# Nanobody mutations at the surface of a cyanobacterial nucleotidyl transferase domain

Target, a polymerase nucleotidyl transferase domain-containing protein from Cyanophyceae: MGCSTAIRTIQDLQERRDELLAIFAKHGAHSVRIFGSVARGEATDKSDIDFLIDYDRNCTSAWFPGGLINDLESFLNSKVDITTVRGLSPLIAENVFQEAIEL

Starting nanobody: QVQLQESGGGLVQAGGSLRLSCTTSGFTFSIDFISWFRQAPGEEREFVGAINWKGTKTVYADSVKGRFTISRDNAKNTFYLQMNSLKTEDTAVYYCAALDKSRPYIVKFDYWGQGTQVTVSS

The two are predicted to dock like this:
């Protein structure tokens, strides 16, 4: 049990994969991928953790994605940003898909 | 620094029209696109449409095509979102955002406004 530090690598996230996927599933989210600075290996202790997800609208709460973000930030002790495939801008979509890494 | 400020939100009846403004200021040399997004309670933020800085190219989400038009004021650093045939589903906070072309690999919009509320009543 080491000293807690900010998430910086995809490996940091994958070490906790089962717990993370359970949090996503609780909120109706699936097909979880990581993009942004963590995916590129460029993250610092100030970086957000960027997740790209799909979700089932029948399984989400009225406070989606705020509830998901709160749970993830509590678990990871890091700032989290949620992007959905439906909400993604076509201006950046190709870049996001090219770098995204499945959790 | 680029600053964005939305205005023009309010309450409007279904079938009505409303025009939002996005005023840009600061160092805008590298801005490629101005985009509109919206977010309703309990929903993800979703793309609405975009216009390039010159005002010559536009793109729209399927849900708003034919009803919404994005334009630029030729004399000012102001962009408009004209919303016609409004539906209750269009109720949301509307944001303008700017895409900066100075970086070669962009996966996020760099600058965001504070948002303006649009409420469409039946």
């Amino acid at each position: 049990m080491g000293c807690s530090t900010a998430i910086r690598t995809i490996q940091d996230l994958q070490e906790r994969r089962d717990e993370l996927l359970a949090i996503f599933a609780k909120h109706g989210a699936h097909s979880v991928r990581i993009f942004g600075s963590v995916a590129r290996g460029e993250a610092t202790d100030k970086s957000d953790i960027d997740f790209l997800i799909d979700y089932d609208r029948n399984c989400t709460s009225a406070w989606f994605p705020g509830g998901l973000i709160n749970d993830l930030e509590s678990f990871l002790n890091s700032k989290v940003d949620i992007t959905t495939v439906r909400g993604l801008s076509p201006l950046i979509a190709e870049n996001v898909f090219q770098e995204a890494i499945e959790l | 620094q680029v600053q964005l400020q939305e205005s023009g939100g309010g309450l409007v009846q279904a079938g009505g029209s409303l025009r939002l403004s996005c005023t840009t200021s600061g160092f805008t040399f590298s801005i490629d696109f101005i985009s509109w997004f919206r977010q309703a309670p309990g929903e993800e933020r979703e793309f609405v449409g975009a216009i390039n800085w010159k005002g010559t190219k536009t793109v729209y989400a399927d849900s708003v095509k034919g009803r919404f038009t994005i334009s630029r004021d030729n004399a000012k650093n102001t962009f408009y979102l004209q919303m016609n045939s409004l539906k209750t589903e269009d109720t949301a906070v509307y944001y303008c955002a700017a895409l900066d072309k100075s970086r070669p690999y962009i996966v996020k919009f760099d600058y965001w406004g504070q948002g303006t509320q649009v409420t469409v009543s039946s």

Residues were numbered sequentially along each chain, not by an antibody scheme. All structures and binding effects were computed, and none was tested experimentally.

In the starting model, the binder's CDR3 loop lay across a hydrophobic patch formed by target Phe35, Leu91, Ile92 and Val96. It also reached the target's helical Asn95 and Glu99 and its acidic cluster of Asp48, Asp50 and Asp81. Binder Phe33, in CDR1, rested on target Leu91. In the binder's framework, Phe37 and Phe47 met the target loop around Ser89, while Gly42, Glu43 and Glu44 made hydrogen bonds and salt bridges involving target Tyr55, Arg57, Ala62, Phe64 and Arg86.

## CDR1 and CDR3 on the hydrophobic patch

L99D+Y105R+I106L ranked far worse than the start. Binder Leu99 had packed against target Leu91 and Ile92, while binder Tyr105 and the Ile106 backbone had hydrogen-bonded to target Asn95. The design could not be placed reliably, but a carboxylate facing hydrocarbon side chains was a plausible cost.

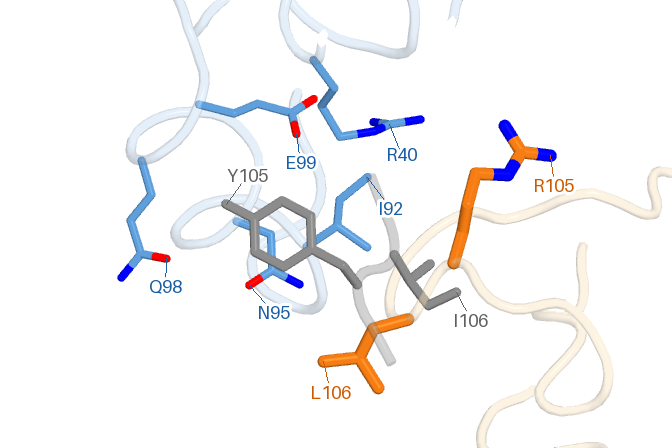
Y105R+I106L overlaid on the earlier pose near target Asn95 and Glu99, with old side chains gray, new ones orange and target residues blue. The close-ups each come from a single predicted structure, whose polar contacts are dashed; a bond that most other predictions lack is treated as absent in the text.

With F33Y+V107P, predicted binding was much weaker. Binder Val107 had nestled among target Phe35, Asn95 and Val96. Proline restricts the backbone and may have distorted that fit, although the pose was uncertain and the mutation beside target Leu91 could have contributed.

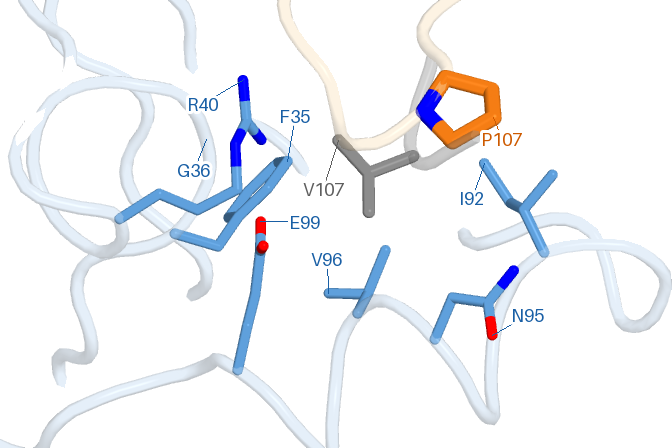
V107P beside target Phe35, Asn95 and Val96.

F33M+Y105E+F109N was computed to be highly unfavorable. It removed the binder's Phe33 and Tyr105 rings along with that of Phe109, which had covered target Ser89, Leu91 and Ile92. No dependable complex emerged. Lost packing and repulsion from target Glu99 were both possible causes.

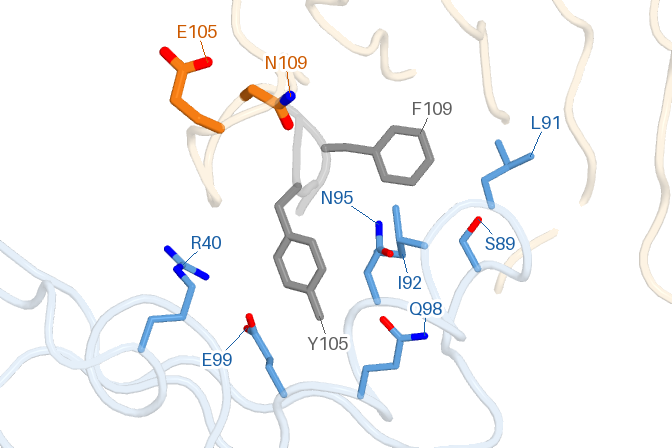
Y105E+F109N overlaid on the earlier pose, with target Ser89, Leu91, Ile92 and Glu99.

I106V+V107A+F109P was predicted to diminish binding sharply. The new contacts could not be trusted, but binder Ala107 and Pro109 offered less surface to target Phe35 and Ile92, respectively, and probably left the patch underfilled.

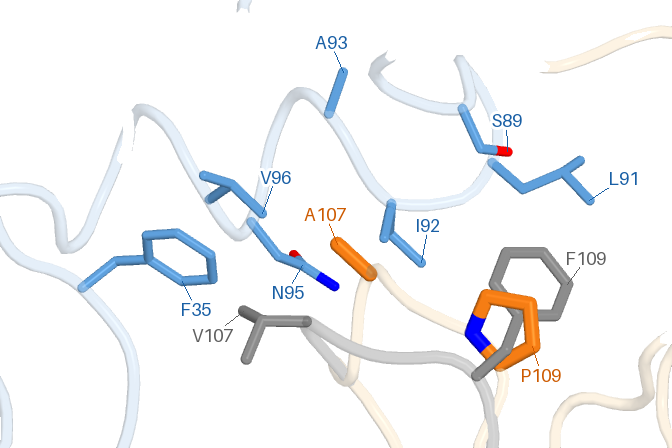
V107A+F109P superimposed on the earlier pose, near target Phe35, Leu91 and Ile92.

F33W+F109H ranked better and became the running best. Binder Trp33 kept the contact with target Leu91, whereas binder His109 only grazed target Ser89, and the salt bridge from binder Glu43 to target Arg57 disappeared. The broader indole may have compensated by covering the leucine better, but the contacts did not clearly explain the gain.

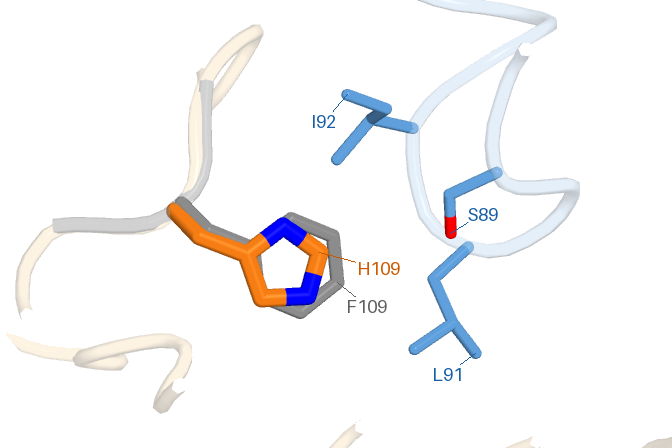
F109H beside target Ser89, Leu91 and Ile92.

## CDR3 along target Asn95 and its surroundings

Predicted binding was weaker when L99V+Y105I+I106F was added to the running best. This shortened the binder side chain facing target Leu91 and Ile92, removed the tyrosine that bonded to the backbone of target Asn95, and added bulk at binder position 106. Without a reliable pose, the cause remained open.

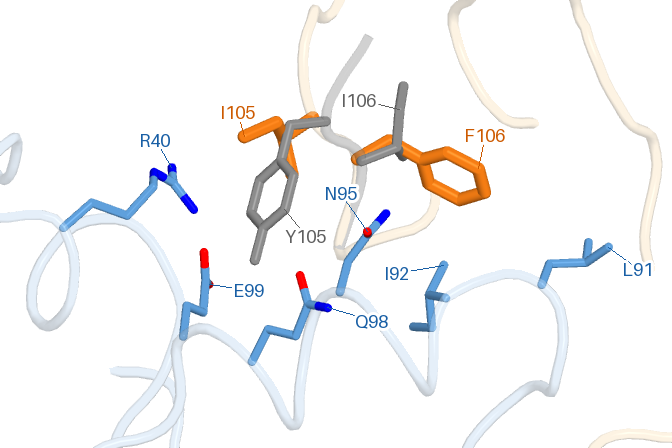
Y105I+I106F near target Ile92, Asn95 and Glu99.

Y105H+I106P+K108H was predicted to boost binding and was carried forward. Binder Pro106 preserved the backbone hydrogen bond to target Asn95 and gained packing against target Ile92, while binder His105 only brushed the asparagine. Binder His108 traded the lysine's salt bridges for contact with target Phe35 and a hydrogen bond to target Asp50. Proline may have stiffened the loop in a suitable shape, though its effect was not isolated.

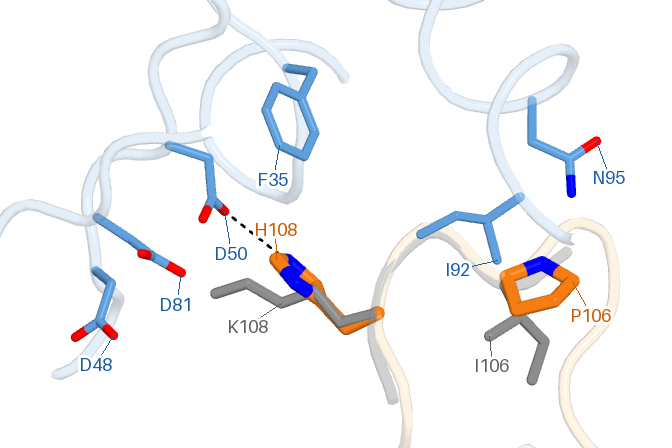
I106P+K108H with target Phe35, Asp50, Ile92 and Asn95.

L99F+P106R ranked far below the new running best. Both replaced binder residues had leaned on target Ile92. A bulkier ring and a flexible, charged side chain may have suited that nonpolar spot poorly, but the model gave no trustworthy placement.

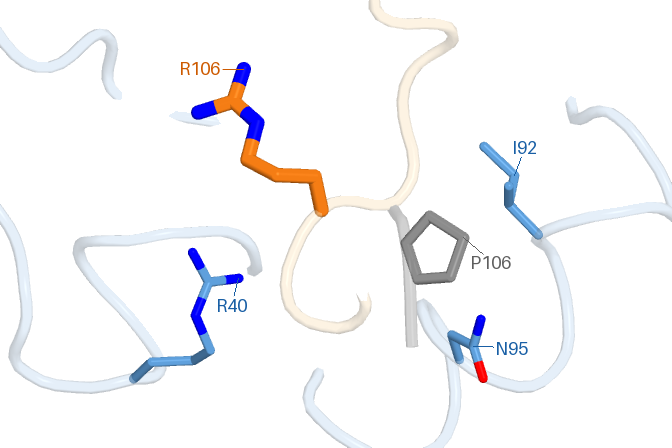
P106R laid onto the earlier pose, near target Arg40, Ile92 and Asn95.

For W33V+H109S, predicted binding was far weaker. Binder Trp33 had lain against target Leu91, with binder His109 lightly touching the same loop. The binding geometry was unresolved, and shrinking both side chains probably left the leucine exposed.

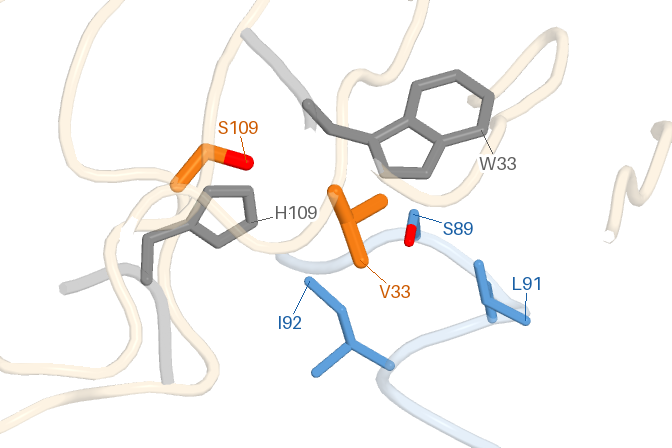
W33V+H109S around target Ser89, Leu91 and Ile92.

W33Y+V59Y+V107P was computed to be strongly unfavorable. Binder Val59, in CDR2, had only skimmed target Pro90, whereas the other replaced residues had packed on the hydrophobic patch. As in the earlier design pairing binder Tyr33 with Pro107, no convincing pose was found.

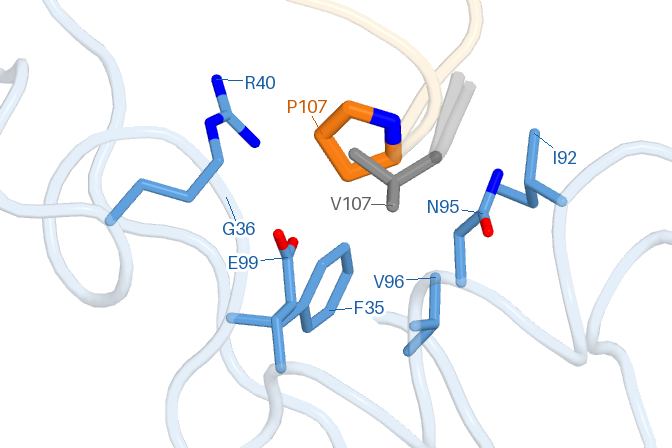
V107P among target Phe35, Asn95, Val96 and Glu99.

P106Q+V107H was predicted to diminish binding greatly. It removed the proline's ring from target Ile92 and put a larger, polar side chain where valine had met target Phe35 and Val96. The mismatch in size and polarity was a likely cause, though the new contacts were uncertain.

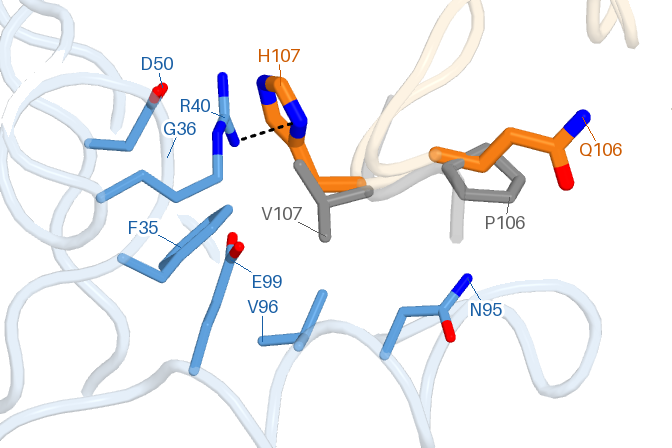
P106Q+V107H near target Phe35, Asn95 and Val96.

P106S+V107P ranked much worse. Moving the proline along by a residue gave no credible complex. A backbone constraint accepted beside target Ile92 may not have suited the position facing target Phe35.

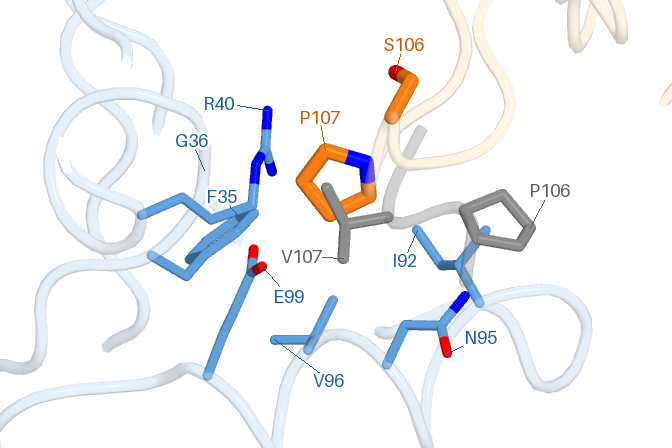
P106S+V107P beside target Phe35, Ile92 and Asn95.

## The target's Ser89 loop and acidic cluster

W33L+S35D made predicted binding much weaker. Binder Leu33 still met target Leu91, and binder Asp35, replacing a serine that had barely reached that leucine, hydrogen-bonded to target Ser89. However, the framework gained contacts with target Arg86, while binder Phe37 and Leu99 lost their packing on target Ser89 and Leu91, respectively. The new contacts apparently did not repay this shift.

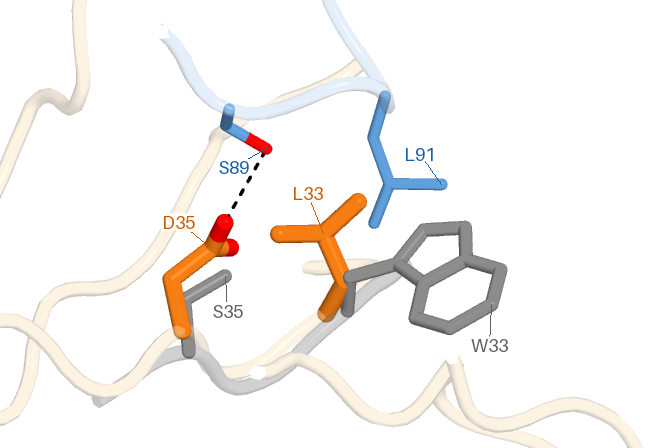
W33L+S35D with target Ser89 and Leu91.

W33Y+H108K left predicted binding essentially unchanged, and the running best was kept. Binder Tyr33 packed against target Leu91, and binder Lys108 restored the salt bridges to target Asp48, Asp50 and Asp81. Binder Glu44 lost a hydrogen bond to target Thr84. The mutations may have offset each other, or each may have mattered little.

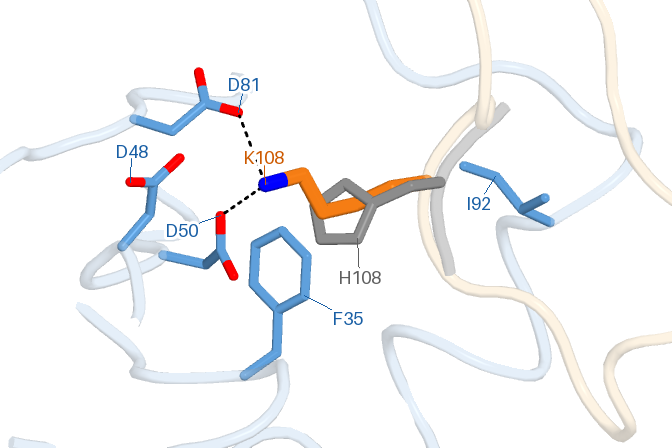
H108K facing target Phe35, Asp48, Asp50 and Asp81.

H105D+V107L was computed to be very unfavorable. Binder His105 had made only slight contact with target Asn95, but binder Val107 had fitted against target Phe35, Asn95, Val96 and Glu99. With the pose in doubt, crowding by leucine and repulsion between the new aspartate and target Glu99 both remained plausible.

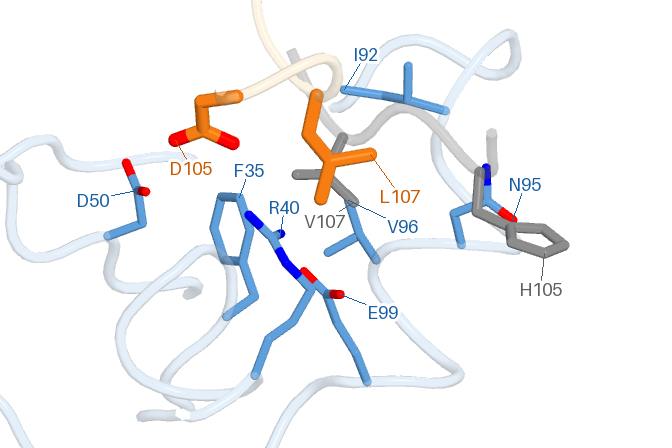
H105D+V107L near target Phe35, Asn95, Val96 and Glu99.

With H108K+H109Y, predicted binding was stronger, and this design became the running best. Binder Lys108 again paired with the acidic cluster. Binder Tyr109 replaced the histidine's glancing contacts with packing on target Ser89 and Ile92 and a hydrogen bond to the serine. Because lysine had brought no net gain alongside W33Y, the tyrosine at 109 probably contributed, although neither mutation was tried alone.

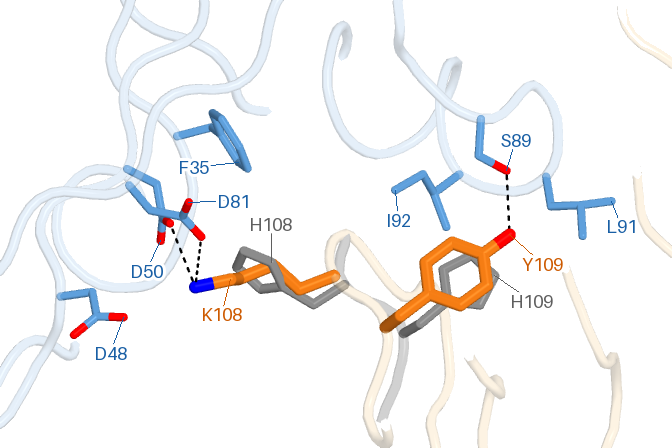
H108K+H109Y with target Asp48, Asp50, Asp81, Ser89 and Ile92.

A50Y+K108N was predicted to diminish binding severely. Neutral asparagine could not keep the lysine's salt bridges, and tyrosine added bulk in CDR2 where binder Ala50 had just reached target Leu91. The design had no reliable placement. Since histidine had been tolerated at 108 without salt bridges, crowding may have mattered as well as charge.

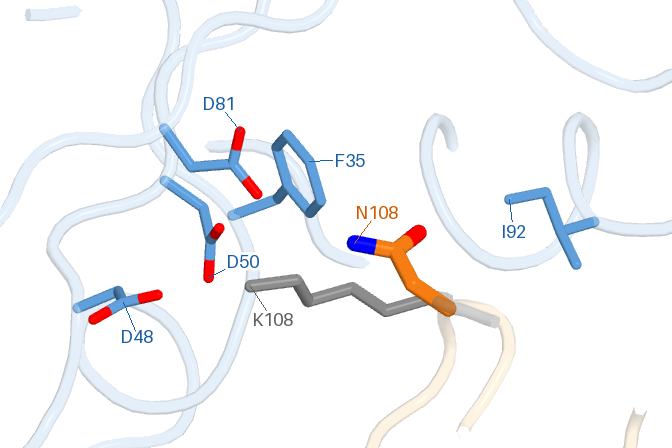
K108N overlaid on the earlier pose, beside target Asp48, Asp50 and Asp81.

W33Y+H105Y+V107Y ranked far worse. The binder's tyrosines at 33 and 105 made much the same contacts as their predecessors. Binder Tyr107 stayed on target Phe35 but left Asn95, Val96 and Glu99 for Gly36 and Arg40. Its neighbors Pro106 and Lys108 lost packing on target Ile92 and Asp50, respectively, suggesting that the large ring displaced the loop.

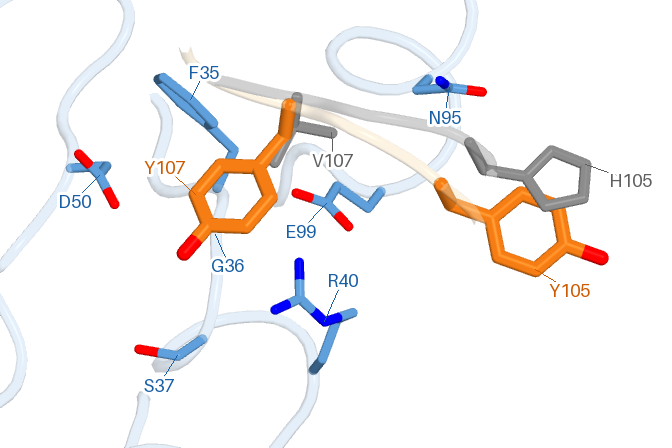
H105Y+V107Y near target Phe35, Gly36, Arg40 and Asn95.

## The whole interface

The best design carried F33W+Y105H+I106P+F109Y, with binder position 108 back at lysine. It ranked far better than the start, and its interface was predicted with moderate confidence.

Its sequence: QVQLQESGGGLVQAGGSLRLSCTTSGFTFSIDWISWFRQAPGEEREFVGAINWKGTKTVYADSVKGRFTISRDNAKNTFYLQMNSLKTEDTAVYYCAALDKSRPHPVKYDYWGQGTQVTVSS

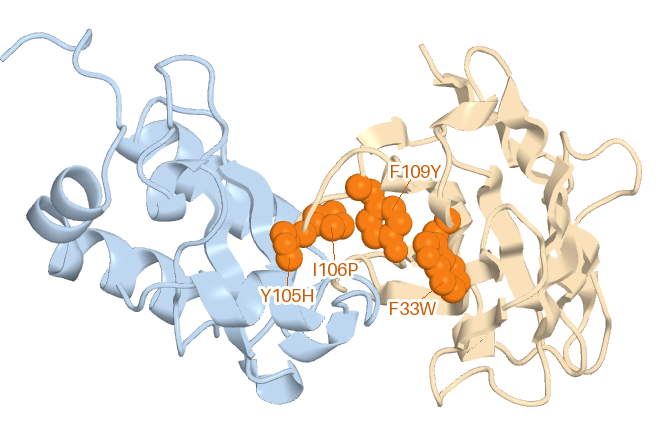
The final complex, with the target pale blue, the binder pale orange and the side chains changed by F33W+Y105H+I106P+F109Y as orange spheres.

The predictions favored closely fitted cover of the target's hydrophobic patch: an aromatic ring such as tryptophan at binder position 33, leucine at 99, proline at 106 and a compact valine at 107. At the polar edges, they favored binder Lys108 facing the aspartates and Tyr109 both packing and hydrogen-bonding at target Ser89. The binder's framework Phe37, Phe47 and Gly42 to Glu44 supplied further contacts but were never varied.

The features to avoid were inferred from combined mutations. They included small side chains at binder position 33, acidic ones near target Leu91 or Glu99, and extra bulk at binder positions 50 and 99. Most consistently, the predictions favored leaving binder Val107 alone, as every design that replaced it ranked far worse.